# Editing a nanobody against thioredoxin 1-like

The target is thioredoxin 1-like, from jawed vertebrates: MVCLIENEEDFEAKLKQAGGQLVVLDFFAEWCGPCKTIAPTFEEFAKKYTNVIFYKVDVDAAGEVAEKCNVTSMPTFVFFKNGQQVGIIIGGGQENVTKLEKMIKTLE

The starting nanobody, numbered sequentially rather than by an antibody scheme, is: QVQLQESGGGLVQPGGSLRLSCAASGFYFRIGPMSWVRQAPGEGREWVSSISGDGETTYYADSVKGRFTIARDNVKNTLYLLMDSLKSDDTAVYYCARGGDTPDLEYMAYWGQGTQVTVSS

Structure prediction before any mutation:
Amino acid sequence: MVCLIENEEDFEAKLKQAGGQLVVLDFFAEWCGPCKTIAPTFEEFAKKYTNVIFYKVDVDAAGEVAEKCNVTSMPTFVFFKNGQQVGIIIGGGQENVTKLEKMIKTLE
Amino acid sequence: QVQLQESGGGLVQPGGSLRLSCAASGFYFRIGPMSWVRQAPGEGREWVSSISGDGETTYYADSVKGRFTIARDNVKNTLYLLMDSLKSDDTAVYYCARGGDTPDLEYMAYWGQGTQVTVSS
């Protein structure tokens, strides 16, 4: 089960803790239908790509993290490596699920 | 903690006007949509209007089009409903809700306590 990032302090700690591993953040909201649709696939990727660290961010609960990452729509997937943003995918849908998996494979 | 607090309800004559307000706190107000939903006595909840996070897109139920105006202030984190040309059918408790751009209430994540609007002759 993919863990939540609770706040900005937790975000910074979790990125530091990851070291050189790829971190993928799923920015979501409870009111976001496309977010709910893609969520099971994100969970399956977390099980499949065991060398990649996956978190989710509720933009209503942790709005400061969404602001820090310049997230303005959901779902948005943000990729970090060594504390630096290395990728972003904006939007849901099957096309972006395919892009998400390709980016995970590329950046891991 | 998420809080939504409605105000501005009251008793009004048919043809009258009211402005409802909803003060929001505890979440990133401007990133997502807000809605007004109403519930008449003995009935289910009825979606009234929605507004996108940036305020650029508005949606209205057919029953209120041309009479109600939804607006938001992303600096004050406040949602508004300006109600004109009120009719007795508009009598209801009006709820502020986080989410939605359709009649589908399943996508409303947080709800206020409601404010009573009564339109009586």

Every structure and binding effect described here is computed, not measured.

## CDR1 and the base of CDR3

In the binder, Phe27 rests on target Asp60, Tyr28 on target Gly63, Ala66 and Glu67, Ile31 on target Val59, Thr72 and Met74, and Ala109 on target Glu30 and Trp31. Do Phe27→Leu, Tyr28→Ile, Ile31→Leu and Ala109→Gly together make the binder less effective?

No, it is predicted to be more effective, and this variant becomes the reference, the design to edit and compare against. Both leucines keep their predecessors' partners, Ile28 loses target Ala66, and Gly109 only grazes target Glu30. Binder Arg98, already salt-bridged to target Asp60, now also presses against it. Smaller side chains may let the loops settle closer, though no single edit can take the credit.

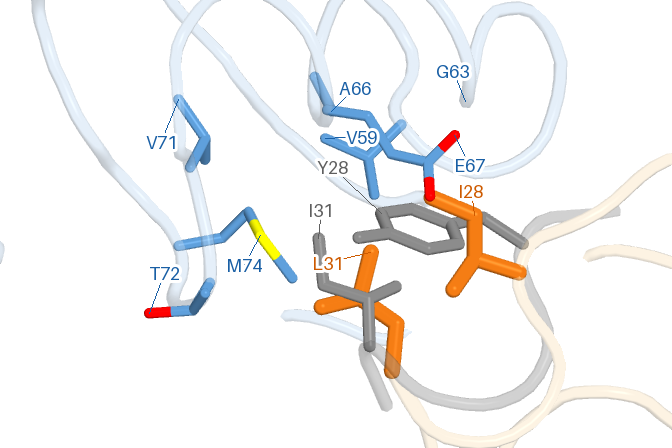
Ile31→Leu and Tyr28→Ile, with old side chains gray, new ones orange, and target residues, including Val59, Glu67 and Met74, blue. Only one of the repeated predictions is pictured each time, with dashes for its possible hydrogen bonds; the text counts only contacts that most of the models share.

Binder Ile28 now lies against target Gly63 and Glu67, while Gly99 in CDR3 brushes target Trp31. What should we expect from Ile28→Tyr with Gly99→Phe?

Binding is likely much impaired relative to the reference, and no reliable bound arrangement emerges. The starting design accommodates Tyr28, so suspicion falls on Phe99, whose ring may not fit beside the target's tryptophan.

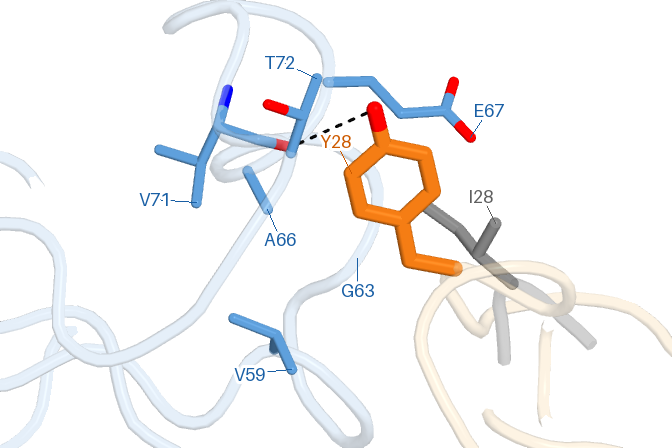
Ile28→Tyr beside target Gly63, Ala66 and Glu67.

Binder Arg98 leans on target Trp31 and pairs with target Asp60. Binder Gly32, Gly99 and Asp101 skim that tryptophan, the last also reaching target Cys32 and Gly33. Are Gly32→Ser, Arg98→Tyr, Gly99→Ala and Asp101→Ser expected to increase affinity?

No; a large decrease is expected, and the binder cannot be placed with confidence. Tyrosine cannot replace arginine's positive charge, a plausible cause, although the enlarged glycine positions could also contribute.

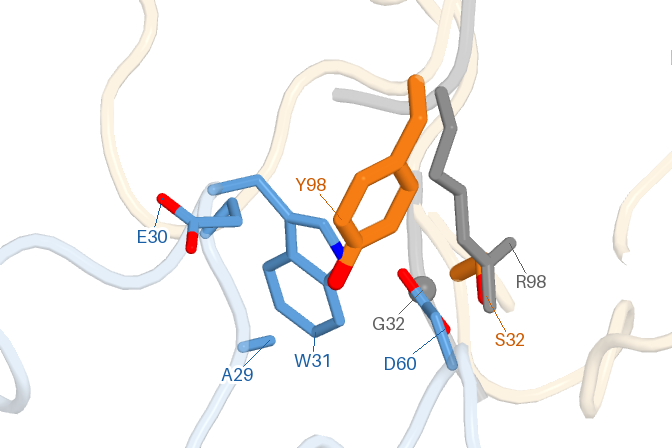
Arg98→Tyr and Gly32→Ser, laid onto the reference pose near target Trp31 and Asp60.

Binder Asp101 has only glancing contact with target Trp31, Cys32 and Gly33, as Gly109 has with target Glu30. Does a variant with Asp101→Glu and Gly109→Ala enhance binding?

No, predicted binding is about unaltered, and the reference stays. Glu101 finds no lasting partner, while Ala109 sits more firmly on target Glu30. Either these peripheral contacts matter little or the changes cancel.

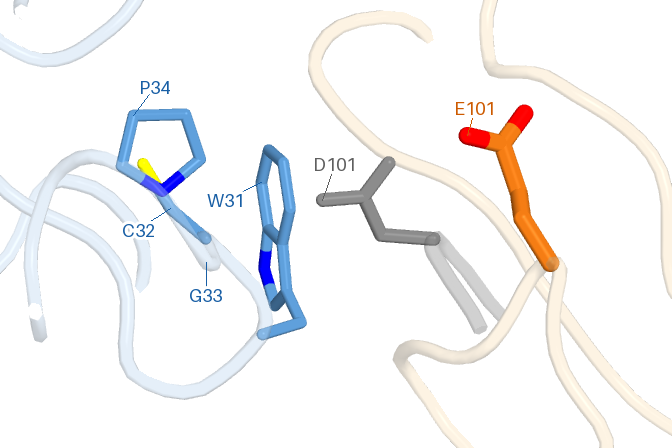
Asp101→Glu with target Trp31, Cys32, Gly33 and Pro34.

Binder Gly26 grazes target Asp60, Ile28 meets the target helix at Gly63 and Glu67, and Pro33 and Arg98 both contact target Trp31. Do Gly26→Leu, Ile28→Thr, Pro33→Ile and Arg98→Ile help or hurt?

They hurt badly in the prediction, leaving no trustworthy complex to inspect. Isoleucine cannot form the salt bridge to target Asp60, and losing proline may loosen CDR1, but the effects cannot be separated.

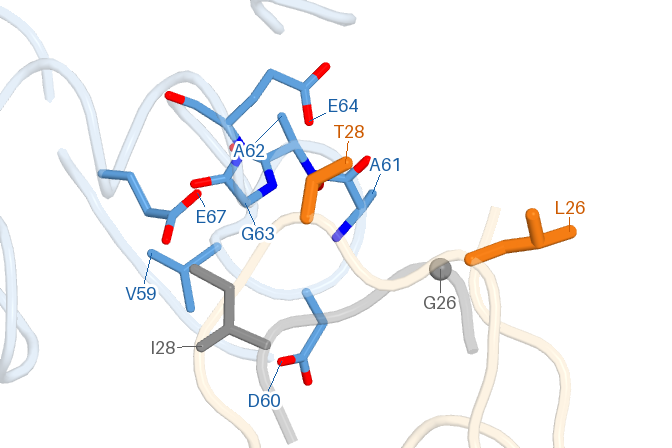
Ile28→Thr and Gly26→Leu, overlaid on the reference pose by target Asp60, Gly63 and Glu67.

## The middle of CDR3 and the surface around target Trp31

Neither Leu105 nor Glu106 of the binder holds a steady contact with the target. What is the verdict on Leu105→Phe with Glu106→Ser: tighter, looser or the same?

Tighter, by prediction, and both edits enter the reference. Phe105 still has no stable partner, while Ser106 lightly touches target Glu30 and Lys36. Removing a bulky negative side chain near that target glutamate may help, but such faint contacts do not fully explain the gain.

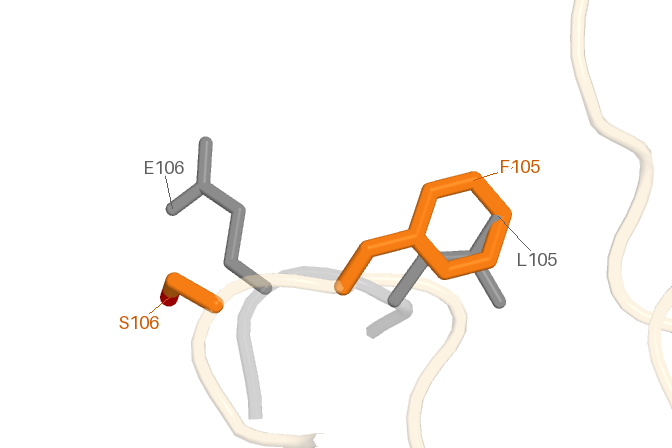
Glu106→Ser and Leu105→Phe, with no target residue near enough to draw.

Binder Pro33 rests on target Trp31, and binder Gly99 just reaches it. Do Pro33→Phe and Gly99→Phe render the binder less effective?

Yes, it is predicted to be far less effective, with no dependable binding geometry. Aromatic rings can stack on tryptophan, but they need room, which these positions probably lack.

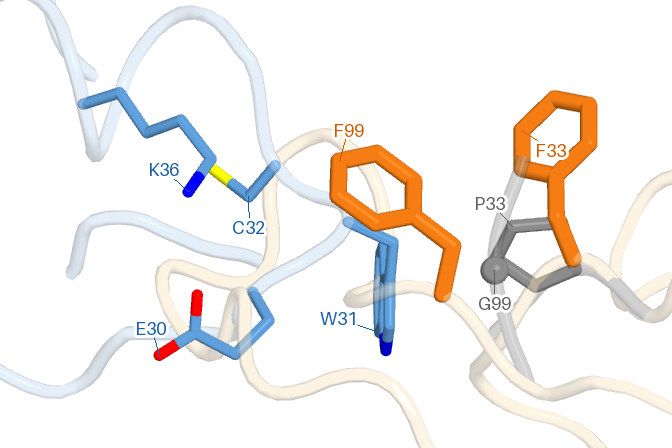
Gly99→Phe and Pro33→Phe, superimposed on the reference pose around target Glu30, Trp31 and Lys36.

Binder Leu31 nestles against target Val59, Thr72 and Met74, Ile28 against the target helix, and Pro33 against target Trp31, while Ser106 skims target Glu30 and Lys36. What outcome do you expect from Ile28→Asn, Leu31→Lys, Pro33→Phe and Ser106→His?

Binding is likely far weaker than the reference's, and the new contacts are uncertain. One possible cost among several is putting lysine's charge on a largely nonpolar patch.

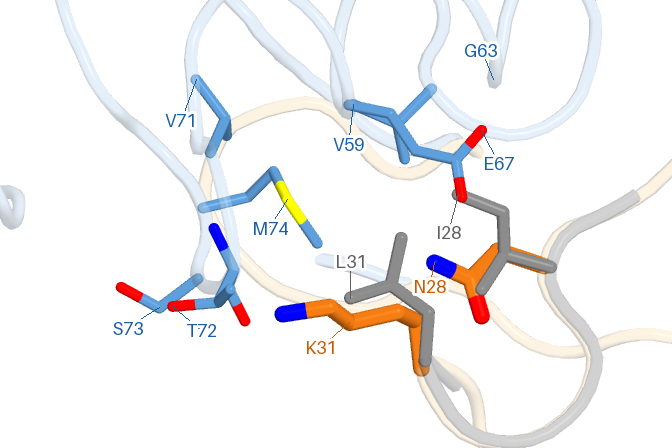
Leu31→Lys and Ile28→Asn, laid onto the reference pose beside target Val59, Glu67, Thr72 and Met74.

## Target Asp60 and the neighboring helix

Binder Tyr110 hydrogen-bonds to target Asp58 and joins binder Arg98 against target Asp60. Binder Tyr107 lies on target Trp31 and Lys36, and Ile28 on the helix. Should Ile28→Val, Arg98→His, Tyr107→Thr and Tyr110→Val raise affinity?

No; a steep drop is expected, and no convincing complex forms. All four side chains get shorter and histidine is mostly uncharged, so both packing and the salt bridge probably suffer.

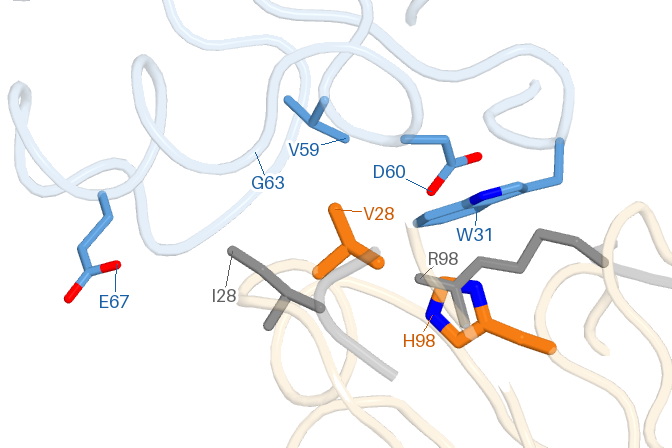
Ile28→Val and Arg98→His with target Trp31, Asp60, Gly63 and Glu67.

Binder Gly26, Gly99 and Ser106 make light contact with target Asp60, Trp31 and the Glu30 and Lys36 pair, respectively, while Ile28 holds the helix. Does combining Gly26→Arg, Ile28→Val, Gly99→Asn and Ser106→Lys enhance binding?

No, it sharply reduces predicted binding, and the binder's placement becomes doubtful. Positive charges near acidic residues can help, but Lys106 might also repel target Lys36, and Asn99 might crowd the tryptophan.

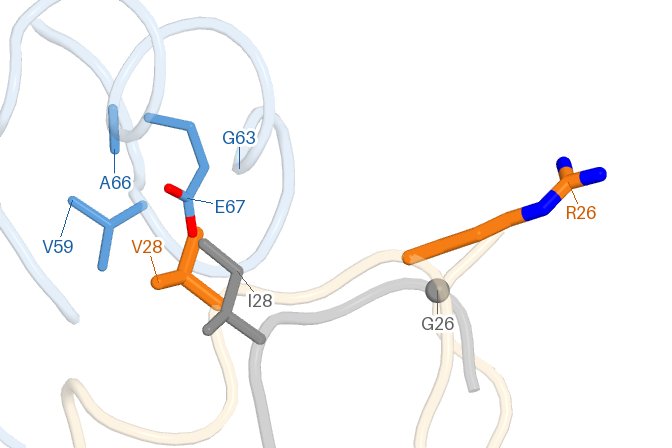
Ile28→Val and Gly26→Arg with target Val59, Gly63, Ala66 and Glu67.

Binder Gly100 brushes target Trp31, Ile28 contacts the helix, and Arg98 and Tyr110 make polar bonds to target Asp60 and Asp58. Do Ile28→Phe, Arg98→Ile, Gly100→Asp and Tyr110→Phe help or hurt?

They hurt computed binding severely, with no credible docking. The edits remove the groups that bond to both aspartates and add a negative charge, probably a poor match for this acidic surface.

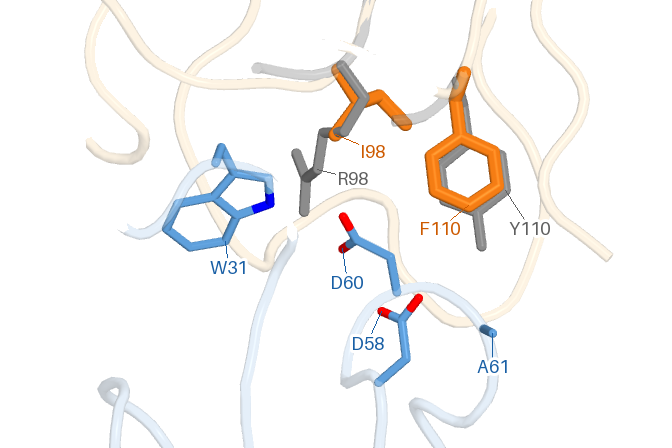
Tyr110→Phe and Arg98→Ile, overlaid on the reference pose near target Trp31, Asp58 and Asp60.

## The rim near target Glu30 and the adjoining loops

Binder Glu56 in CDR2 and Met108 in CDR3 have no persistent target contact. Is binding tighter, looser or the same with Glu56→Asp and Met108→Phe?

It is predicted to be tighter, and this variant becomes the reference. Asp56 still lacks a steady partner, and Phe108 merely grazes target Glu30. The contacts do not explain the improvement, though the ring might brace CDR3.

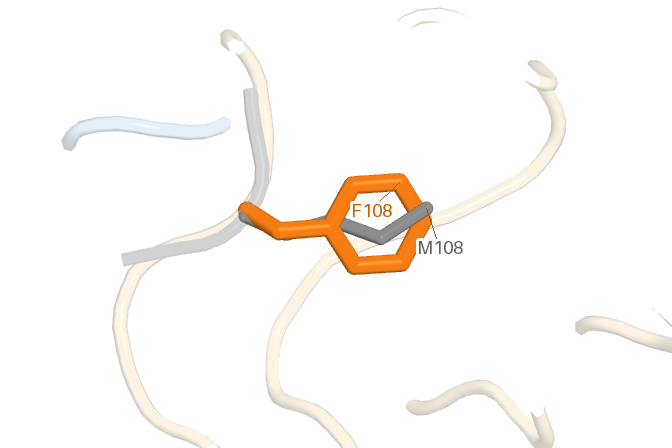
Met108→Phe, with no target residue within drawing distance.

Around target Trp31, binder Pro33 makes firm contact and Gly32 and Gly99 faint contact, while Gly109 skims target Glu30. Do Gly32→Ala, Pro33→Asn, Gly99→Glu and Gly109→Leu make the binder less effective?

Yes, much less effective in the prediction, which gives no reliable arrangement. Glycine permits close approaches and unusual backbone angles, so replacing three, along with a proline, may distort both loops.

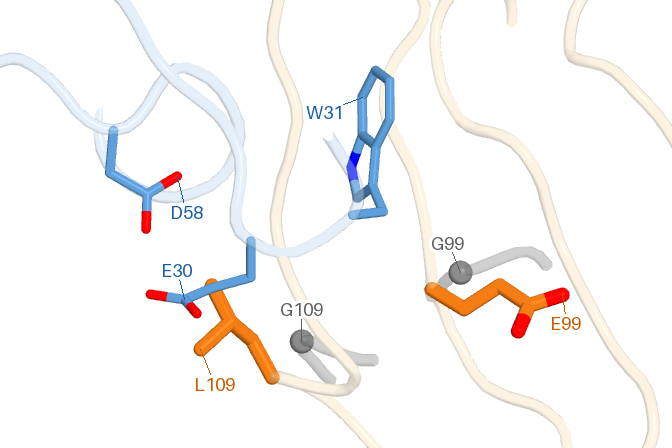
Gly109→Leu and Gly99→Glu, set onto the reference pose by target Glu30, Trp31 and Asp58.

Binder Tyr107 covers target Trp31, Gly33 and Lys36, sharing the tryptophan with binder Pro33. How should Pro33→Asn with Tyr107→Phe compare with the reference?

Binding is likely greatly impaired, and the new contacts cannot be read confidently. Every variant replacing Pro33 fares poorly, which suggests that its compact, rigid ring matters, but the lost tyrosine hydroxyl could matter too.

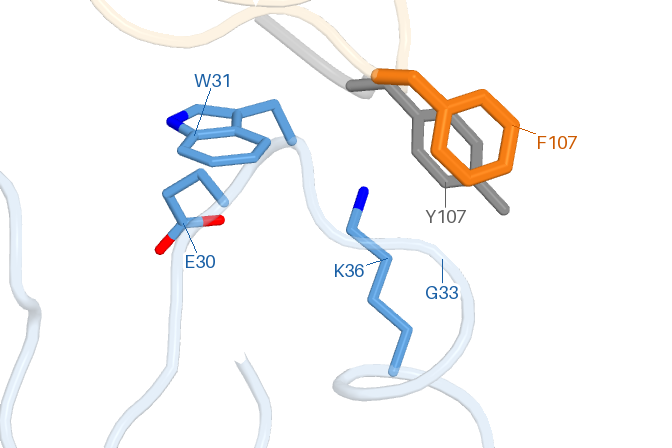
Tyr107→Phe beside target Glu30, Trp31, Gly33 and Lys36.

Binder Arg98 spans target Trp31 and Asp60, whereas Ser106 only brushes target Glu30 and Lys36. Are Arg98→Leu and Ser106→Phe expected to increase affinity?

No; a large decrease is expected, without a well-defined complex. Leucine can mimic arginine's nonpolar stem but lacks its charged tip. A lost salt bridge fits every replacement at position 98, although none is tested alone.

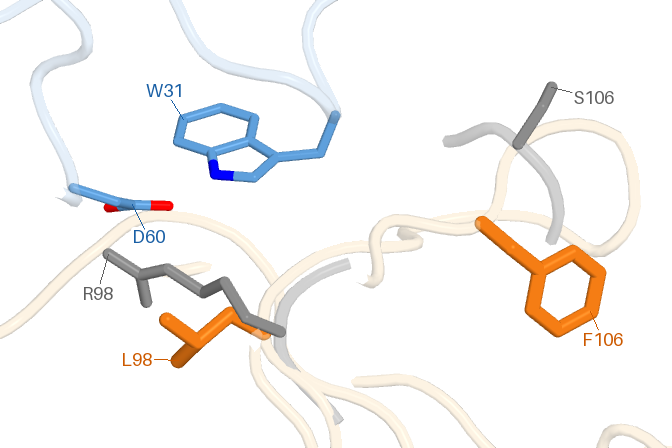
Ser106→Phe and Arg98→Leu, laid onto the reference pose with target Trp31 and Asp60.

Binder Leu27 sits on target Asp60 and Ile28 on target Gly63 and Glu67, while Ser106 and Gly109 lightly touch the rim at target Glu30. Does a variant with Leu27→Phe, Ile28→Leu, Ser106→Arg and Gly109→Ala enhance binding?

No, it greatly reduces predicted binding. Phe27 and Leu28 keep the same partners, Ala109 settles against target Glu30, and Arg106 has no steady contact. These modest shifts do not account for so large a loss, though position 106 may prefer a small, neutral residue.

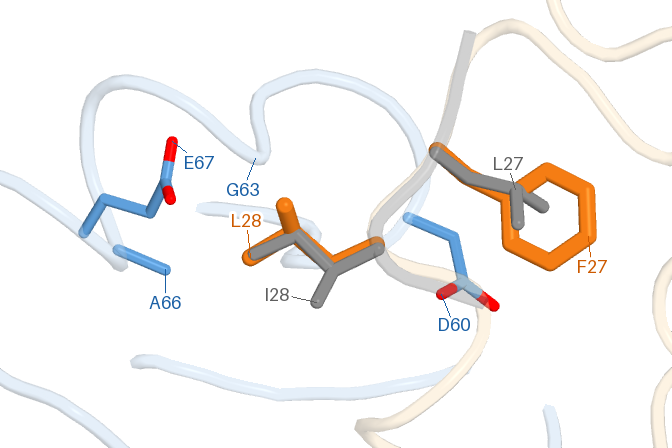
Ile28→Leu and Leu27→Phe with target Asp60, Gly63, Ala66 and Glu67.

## The whole interface

The best design carries Phe27→Leu, Tyr28→Ile, Ile31→Leu, Glu56→Asp, Leu105→Phe, Glu106→Ser, Met108→Phe and Ala109→Gly. It is predicted to bind far better than the starting nanobody, with moderate confidence in the modelled interface.

Its sequence is: QVQLQESGGGLVQPGGSLRLSCAASGLIFRLGPMSWVRQAPGEGREWVSSISGDGDTTYYADSVKGRFTIARDNVKNTLYLLMDSLKSDDTAVYYCARGGDTPDFSYFGYWGQGTQVTVSS

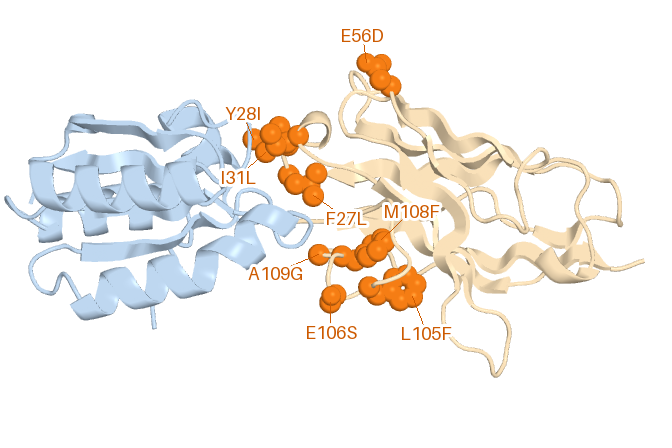
The final complex, with the target pale blue, the binder pale orange, and side chains that differ from the start as orange spheres.

So what does this target want from a binder? The predictions favor arginine at binder position 98, lying against target Trp31 and pairing with target Asp60. They favor compact Pro33 and aromatic Tyr107 around that tryptophan, and Leu27 and Tyr110 against that aspartate. Aliphatic side chains suit the remaining patches, with binder Ile28 on the target helix and binder Leu31 on target Val59, Thr72 and Met74. At the binder's rim, the favored combination is a small Ser106 with phenylalanines at 105 and 108.

The predictions disfavor variants that remove binder Arg98 or Pro33, enlarge Gly99, or put a charge at position 31 or a large side chain at 106. Because every variant combines edits, each of these preferences remains an inference.